# Fitting a helical minibinder to a DUF2154 domain

How do you bind a surface that mixes grease with charge? The site on this DUF2154 domain-containing protein from Corallincola runs across strands and loops rich in valine and glycine, interspersed with charged side chains. A binder has to cover the nonpolar patches while accommodating the polar groups beside them.

Target sequence: MGMFLPTVILASLLVSTQTWAEQPTRTFEQTLSLQGVQTLAIGVHVGSIKILPTASDELQFTLQVDERDGWFTEAVNNANLLIEKSDGVLSISLAEDSYQEKWVLYLPKQITLDLDVGVGAADIADLAQSAEINVGVGDVAVSLPIATFQQVKGVSGVGDIDIETPDNSASEERHLVGNESHWQGTNTDGYSLSVEVGVGSAEIELRSGQS

Starting binder, 94 residues: SEDLRRSVEEYLKELAELIEKLERKAERLEREGKEDDEEIRKLYKIVEGVKIMLEIYREQVKRIDDDDDDRELRRIERRVKGMIRNLEELIDAD

Backbone model:
Amino acid sequence: MGMFLPTVILASLLVSTQTWAEQPTRTFEQTLSLQGVQTLAIGVHVGSIKILPTASDELQFTLQVDERDGWFTEAVNNANLLIEKSDGVLSISLAEDSYQEKWVLYLPKQITLDLDVGVGAADIADLAQSAEINVGVGDVAVSLPIATFQQVKGVSGVGDIDIETPDNSASEERHLVGNESHWQGTNTDGYSLSVEVGVGSAEIELRSGQS
Amino acid sequence: SEDLRRSVEEYLKELAELIEKLERKAERLEREGKEDDEEIRKLYKIVEGVKIMLEIYREQVKRIDDDDDDRELRRIERRVKGMIRNLEELIDAD
Repeated sequence: MGMFLPTVILASLLVSTQTWAEQPTRTFEQTLSLQGVQTLAIGVHVGSIKILPTASDELQFTLQVDERDGWFTEAVNNANLLIEKSDGVLSISLAEDSYQEKWVLYLPKQITLDLDVGVGAADIADLAQSAEINVGVGDVAVSLPIATFQQVKGVSGVGDIDIETPDNSASEERHLVGNESHWQGTNTDGYSLSVEVGVGSAEIELRSGQS
Repeated sequence: SEDLRRSVEEYLKELAELIEKLERKAERLEREGKEDDEEIRKLYKIVEGVKIMLEIYREQVKRIDDDDDDRELRRIERRVKGMIRNLEELIDAD
């Protein structure tokens, strides 16, 4: 009887230690008041961000932080999420740039977006306000309702910029280094989107709201 | 689809070859000393960026199950083809 109990306890301890060694992940979950906030500034060093609309007045996001593949000297427990609010701008980023980041963020419709991604991907669905998106290396996808926007501009150093409209009214310029695409709408009070990508592609879908 | 994956992997191989060609062009221009140092730095930054993009696309393709998502493979194919075209123009510019 006594020998059975020590064996079971030992097996449980071995499972626990293996789990800790193989899956170092940390998740931040935040729900933040946007009172007095006009602009959300998000910084992503390396990873991905998916932005979805919400009817809520509050910002909600999750950030999954992983050790970077094949390379780690830093435990995810050391990750520090920085959240700062000043002069109507709410700024959110990790302090450290050594992790792999995976963001899912629910953006209230009245908030202007200022997004920076160092390396990785950005996917913004049903954008409802003006935005500035900058990606060093990676791909960008944005969708938005055409009727509420006045202007969309995309610039890439290497890679294609595709602004998709119902009537193929976007214009494109190719330079020796870089590409530019531009769309001008008829709503002079509409919002503006600016996308810049150093290396990579951008796909911007202007959806018809009249169908 | 297994046929679409193979096509995308062939485009990724072509992209890798163009990256090497661009890097050799940058090295040649640097050796010849005919170009401005800032233009040479810009070329090396582009080479580094496209090397990173190549690895990003390779990882994305590895993660996609052959049975599950032809739409994602087609998206990667379009992006890689666009990058190939852009690099060809940059390599051919003199």

All structures and binding changes here are a model's predictions, not experimental observations. Each round makes replacements in the parent, the best binder so far.

## Round 1: Ile52Leu, Met53Phe and Arg85Glu

Problem: What happens when two nonpolar side chains in helix 2 change shape and a charge in helix 3 is reversed?

Solution: The variant scores far below the parent, and the model cannot place it reliably. In the parent, Ile52 and Met53 both rest on the target's Val137, and Arg85 pairs with its Asp160. A rigid ring may fit poorly, or glutamate may repel Asp160, but the effects cannot be separated.

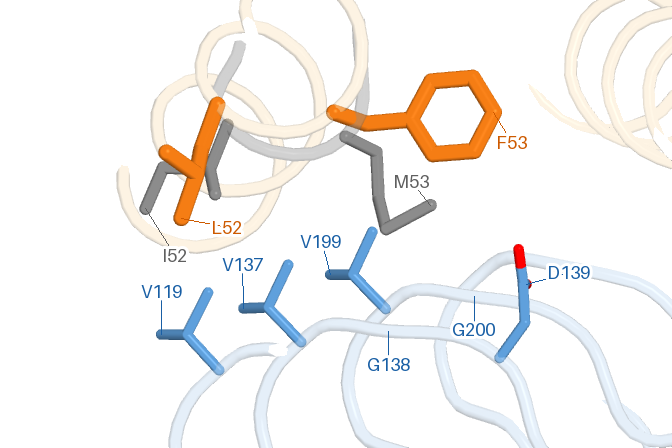
Met53Phe and Ile52Leu overlaid on the parent's pose near target Val137, Gly138 and Val199, with old side chains gray, new ones orange and target residues blue. Throughout, dashed lines are the polar contacts of just the one model drawn; some don't hold up in repeat predictions, and the text doesn't count them.

## Round 2: Asn86Asp

Problem: How does a negative charge fare in helix 3, between the target's Asp160 and Arg174?

Solution: Predicted affinity increases, and this becomes the parent. Aspartate keeps asparagine's hydrogen bonds to the target's Gly159 backbone and Asn179, and adds a salt bridge to Arg174. That pairing probably outweighs trading a hydrogen bond with Asp160 for a nearby like charge.

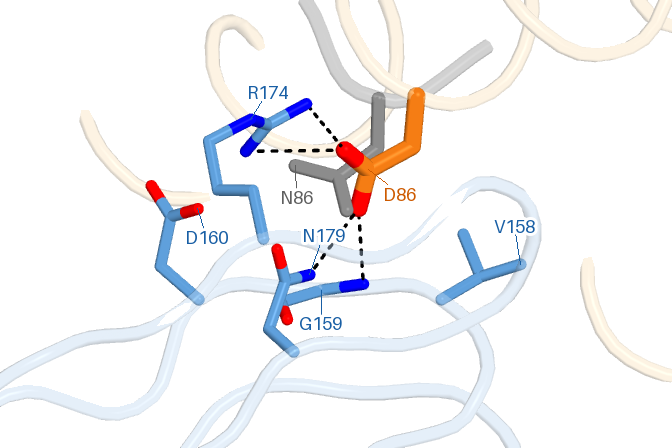
Asn86Asp with target Gly159, Asp160, Arg174 and Asn179.

## Round 3: Tyr57Arg, Asp86Phe and Leu90Met

Problem: Can arginine, phenylalanine and methionine take over these positions in helices 2 and 3?

Solution: The set is expected to hurt badly, leaving no dependable pose. It removes Tyr57, which hydrogen-bonds to the target's Asp139, and alters Leu90, which only grazes the target. Phenylalanine cannot make Asp86's hydrogen bonds or salt bridge, making it a plausible but unproven culprit.

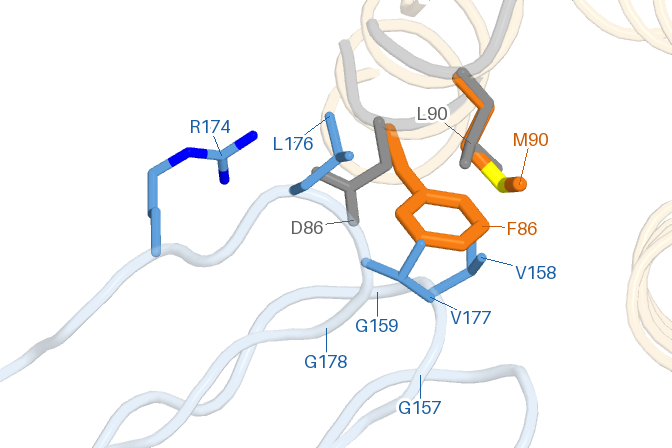
Asp86Phe and Leu90Met overlaid on the parent's pose near target Gly159, Arg174 and Val177.

## Round 4: Tyr57His, Leu90Glu and Ala93Trp

Problem: What comes of a smaller ring at 57, an acid at 90 and a large ring in the binder's tail?

Solution: The result is far inferior by the score, and its placement is uncertain. Histidine may fall short of the target's Asp139, while the other replacements bring charge and bulk toward its nonpolar Leu176 and Val177. Any of these could be responsible.

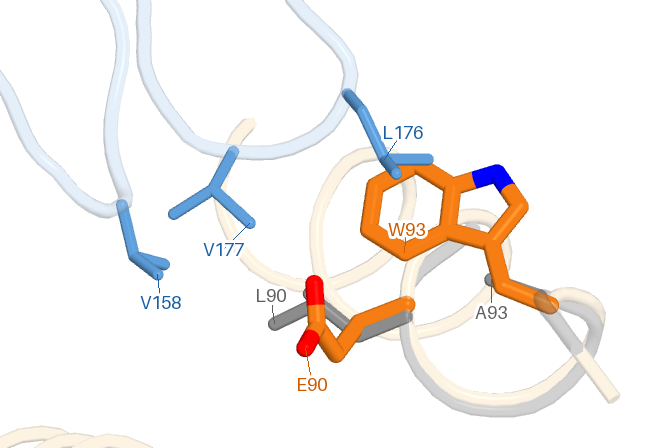
Leu90Glu and Ala93Trp overlaid on the parent's pose near target Val158, Leu176 and Val177.

## Round 5: Leu90Phe

Problem: Does an aromatic ring at 90 suit the target's nonpolar loops?

Solution: It is predicted to destabilize the complex greatly. Phenylalanine settles against the target's Val177, which leucine only brushes, but binder Glu89 loses its salt bridge to Arg174 and binder Arg79 leaves Ser201. The ring may gain its contact by shifting the helix.

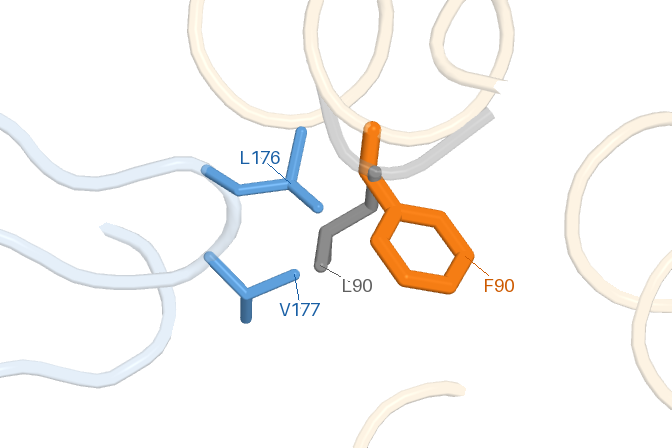
Leu90Phe near target Leu176 and Val177, with the parent overlaid on the new pose.

## Round 6: Ile46Met, Ile52Tyr and Arg78Lys

Problem: How do longer side chains in helix 2 combine with a lysine in helix 3?

Solution: The variant scores level with the parent, which stays. Met46 covers the target's Val158 as isoleucine does, Tyr52 reaches Val119 as well as Val137, and position 78 switches its salt bridge from Glu203 to Asp162. Binder Met53 loses Val199, so gains and losses may cancel.

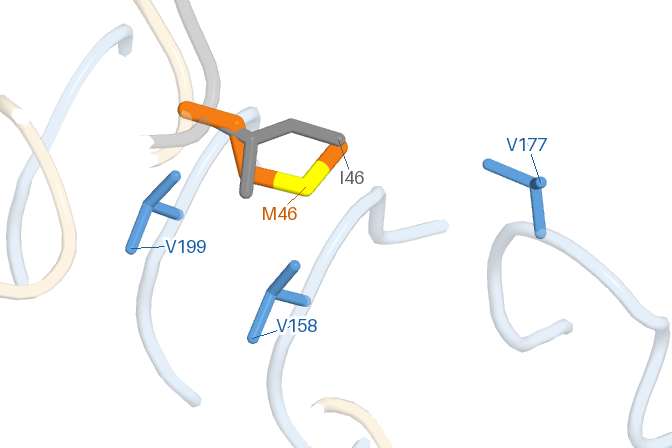
Ile46Met with target Val158, Val177 and Val199.

## Round 7: Ile52Val, Glu89Lys and Leu90Ile

Problem: What follows from reversing the charge at 89 while reshaping two nonpolar residues?

Solution: Predicted affinity decreases. Position 52 slips from the target's Val137 to Val119, Ile90 meets Val158, and Lys89 pairs with Asp160 where glutamate paired with Arg174. Binder Asp86 also loses Arg174, and leaving that arginine without these partners may explain the drop.

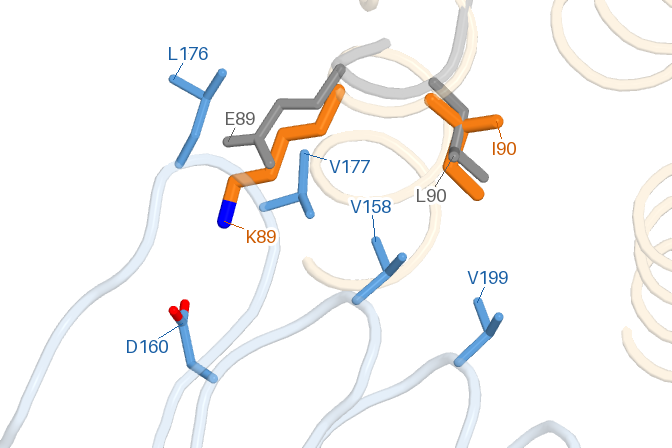
Glu89Lys and Leu90Ile near target Val158, Asp160 and Leu176, with the parent overlaid on the new pose.

## Round 8: Ile46Glu, Asp86Glu and Leu87Ala

Problem: How does the target's loop around Val158 respond to two glutamates and an alanine?

Solution: The variant falls far below the parent by the score, with no trustworthy pose. Ile46 lies on that valine and Leu87 skims it, so these replacements strip away nonpolar cover. The longer acid at 86 could also disrupt its hydrogen bonds.

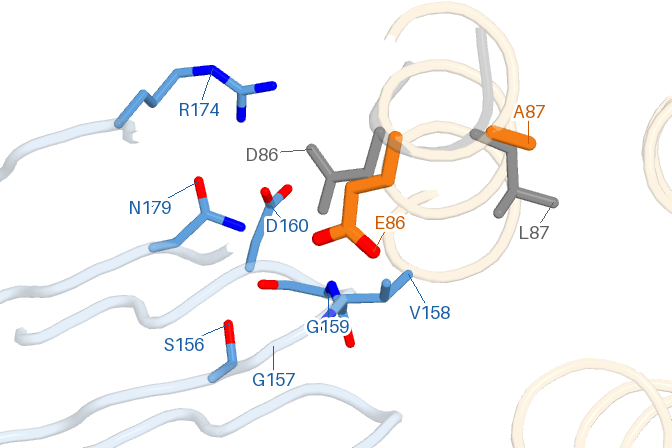
Asp86Glu and Leu87Ala overlaid on the parent's pose near target Val158, Gly159 and Arg174.

## Round 9: Met53Ala

Problem: What does shortening residue 53 to a methyl group do?

Solution: This alone is expected to hurt severely, and the model finds no convincing placement. Methionine spans the target's Val137, Gly138 and Val199. Glycine leaves space that a long, flexible side chain can fill, and alanine probably leaves it empty.

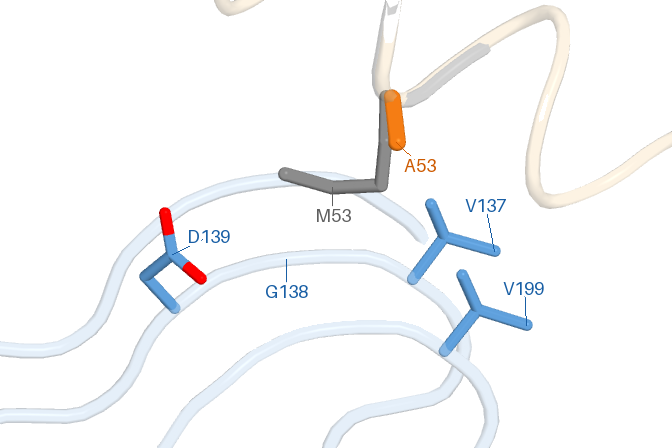
Met53Ala overlaid on the parent's pose near target Val137, Gly138 and Val199.

## Round 10: Lys42Arg

Problem: Does it matter which positive residue occupies this spot in helix 2?

Solution: Arginine is expected to help, and it is carried forward. Lysine has no lasting contact with the target, whereas arginine lies against Val177. Its length and flat end group may let it cover nonpolar surface while keeping its charge in water.

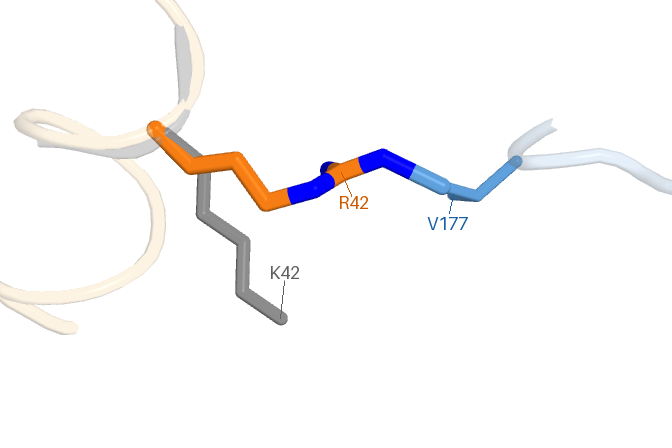
Lys42Arg with target Val177.

## Round 11: Arg79Lys

Problem: How does lysine compare with arginine beside the target's acidic strand residues?

Solution: Predicted affinity is essentially unchanged, so Arg79 stays. Lysine keeps the packing and salt bridge with the target's Asp139 but gives up Ser201 and Glu203, suggesting those contacts add little.

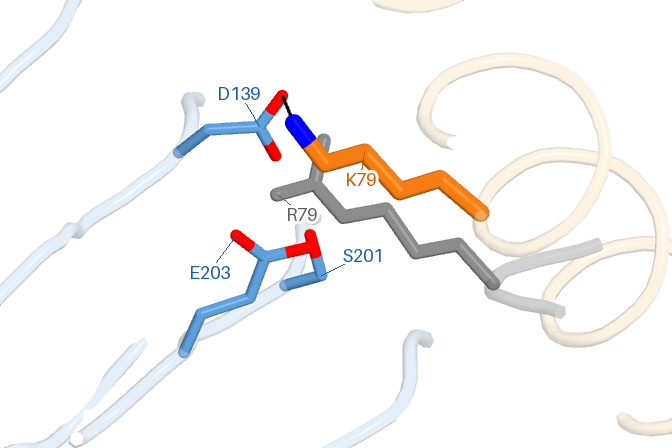
Arg79Lys with target Asp139, Ser201 and Glu203.

## Round 12: Asp36Pro, Ile56Arg and Met83Ile

Problem: What do a loop proline, an arginine in helix 2 and an isoleucine in helix 3 do together?

Solution: They are predicted to stabilize the complex, and all pass into the new parent. Position 36 stays clear of the target. Arg56 rests on the target's Gly120, where isoleucine only skimmed Val119, and Ile83 touches Val158 more lightly than methionine did.

Binder Asp86 gains the target's Val177 and a hydrogen bond to the Gly178 backbone but releases Asn179, while binder Val50 and Met53 leave Val199. Helix 3 may sit better against the loops, though no single replacement can take the credit.

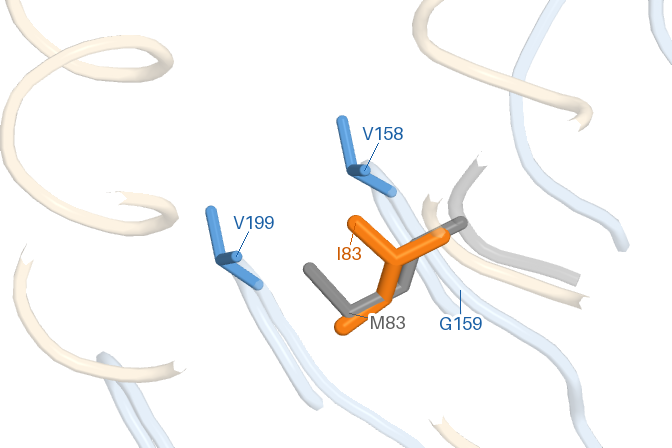
Met83Ile with target Val158, Gly159 and Val199.

## Round 13: Glu89Asn

Problem: How does a shorter, neutral side chain fare at 89?

Solution: It ties with the parent by the score and is not kept. Glu89 now leans on the target's Leu176. Asparagine does too, adding a hydrogen bond to that residue's backbone, which may merely replace one to water.

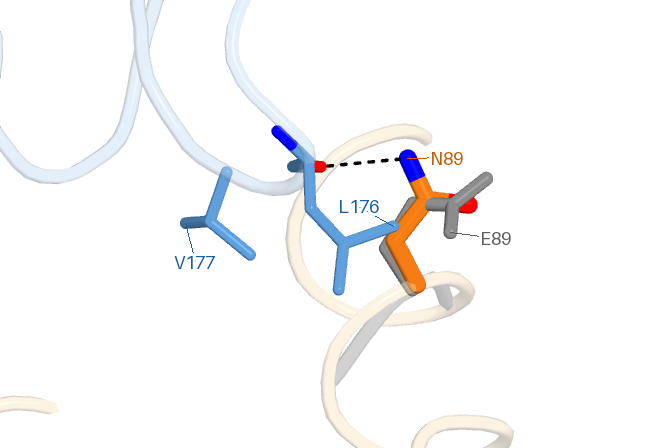
Glu89Asn with target Leu176 and Val177.

## Round 14: Arg78Lys

Problem: What does lysine at 78 do on its own?

Solution: The expected effect is neutral, and the parent stands. Arg78 has no persistent target partner in this parent, while lysine pairs with the target's Asp162. An exposed salt bridge often barely repays the cost of displacing water.

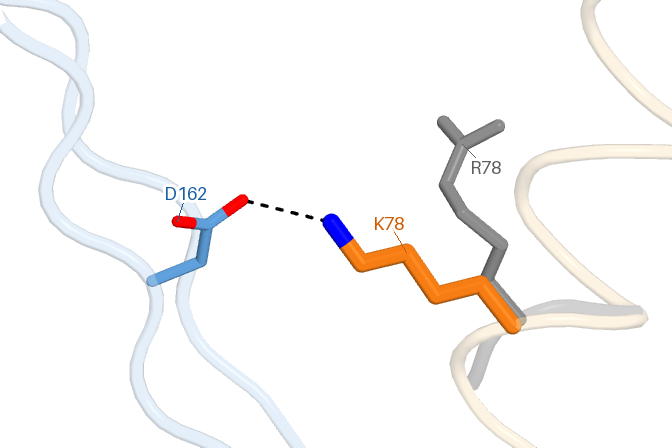
Arg78Lys with target Asp162.

## Round 15: Glu48Gly, Arg79Lys and Glu89Asn

Problem: What happens when a glycine in helix 2 joins the replacements at 79 and 89?

Solution: Predicted affinity holds steady, and none is adopted. Position 48 remains off the interface, and Asn89 again bonds to the target's Leu176 backbone. Lys79 lets go of Glu203, but binder Arg75 and Arg78 pick it up, perhaps compensating.

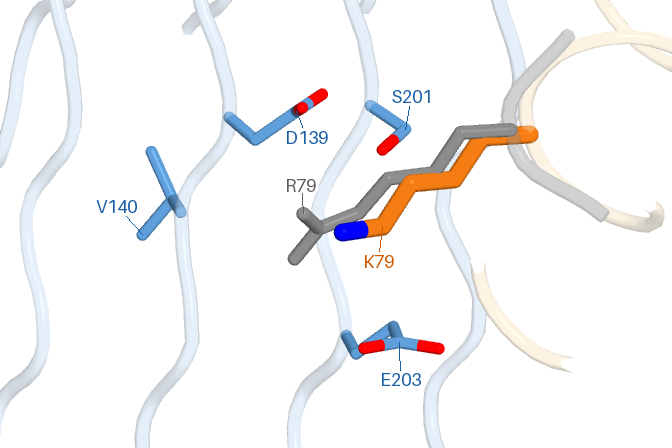
Arg79Lys with target Asp139, Val140, Ser201 and Glu203.

## Round 16: Asp86Glu

Problem: With the charge unchanged, how does one extra methylene at 86 affect the fit?

Solution: It is predicted to destabilize the complex sharply, and no reliable pose emerges. Asp86 nestles against the target's Val158 and Val177, bonds to the Gly159 and Gly178 backbone, and pairs with Arg174. Glutamate probably overshoots this arrangement, which may also have contributed in round 8.

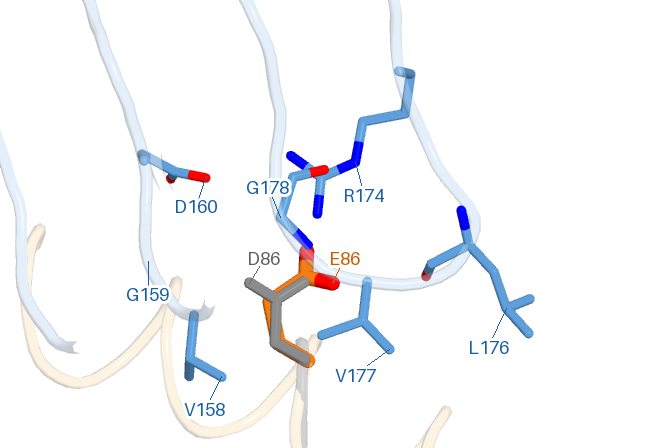
Asp86Glu overlaid on the parent's pose near target Gly159, Arg174 and Gly178.

## Round 17: Ile83Val

Problem: What is the effect of trimming a carbon from residue 83?

Solution: The variant scores far below the parent. Both side chains only graze the target's Val158 and Gly159, so direct contacts do not explain the gap. Binder Asp86, however, loses Val177 and the Gly178 backbone, suggesting that residue 83 helps position it.

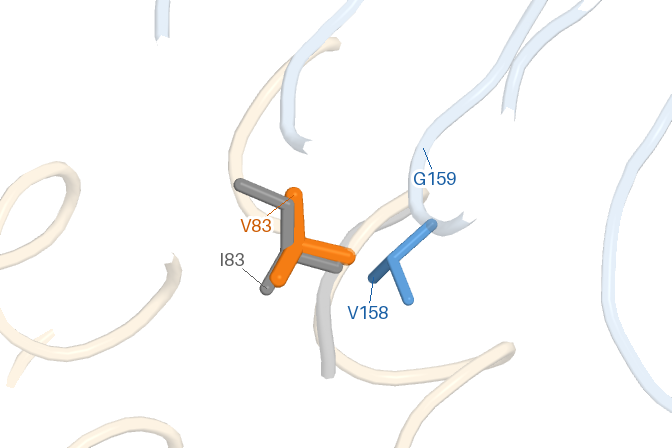
Ile83Val with target Val158 and Gly159.

## The resulting binder

The best design is the one from round 12, carrying Asp36Pro, Lys42Arg, Ile56Arg, Met83Ile and Asn86Asp. It scores far above the start, and its interface is predicted with confidence.

Final sequence: SEDLRRSVEEYLKELAELIEKLERKAERLEREGKEPDEEIRRLYKIVEGVKIMLERYREQVKRIDDDDDDRELRRIERRVKGIIRDLEELIDAD

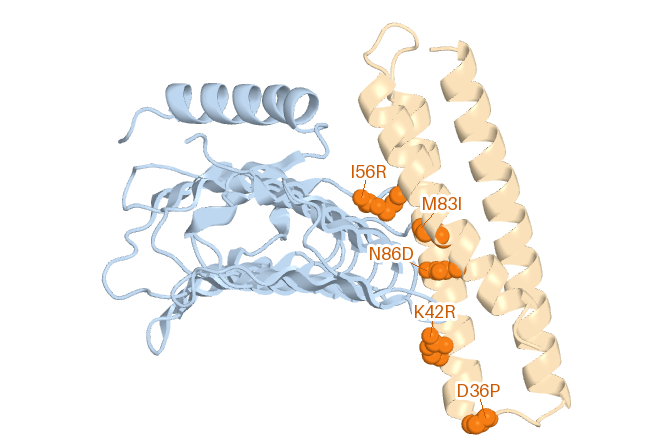
The final complex, with the target pale blue, the binder pale orange and side chains that differ from the start as orange spheres.

## What this target wants

The predictions favor a short acid at binder position 86, able to reach the target's loop backbone and Arg174, with isoleucine nearby at 83. In helix 2, they favor a long, flexible methionine at 53 over the target's Val137 and Gly138, with nonpolar cover from 46 and 52. Arginine is preferred to lysine at 42, although its Val177 contact does not persist in the final model.

Binder Tyr57 and a positive residue at 79 engage the target's Asp139, Arg85 pairs with Asp160, and Arg56 covers Gly120, but the roles of 56, 57 and 85 are never tested alone. Positions 78 and 79 accept lysine, and 89 accepts asparagine, without predicted gain.

The predictions argue against alanine at 53, valine at 83, glutamate at 86 and phenylalanine at 90. Around the target's loops, they favor exact side-chain size, since a single carbon too many or too few can be costly.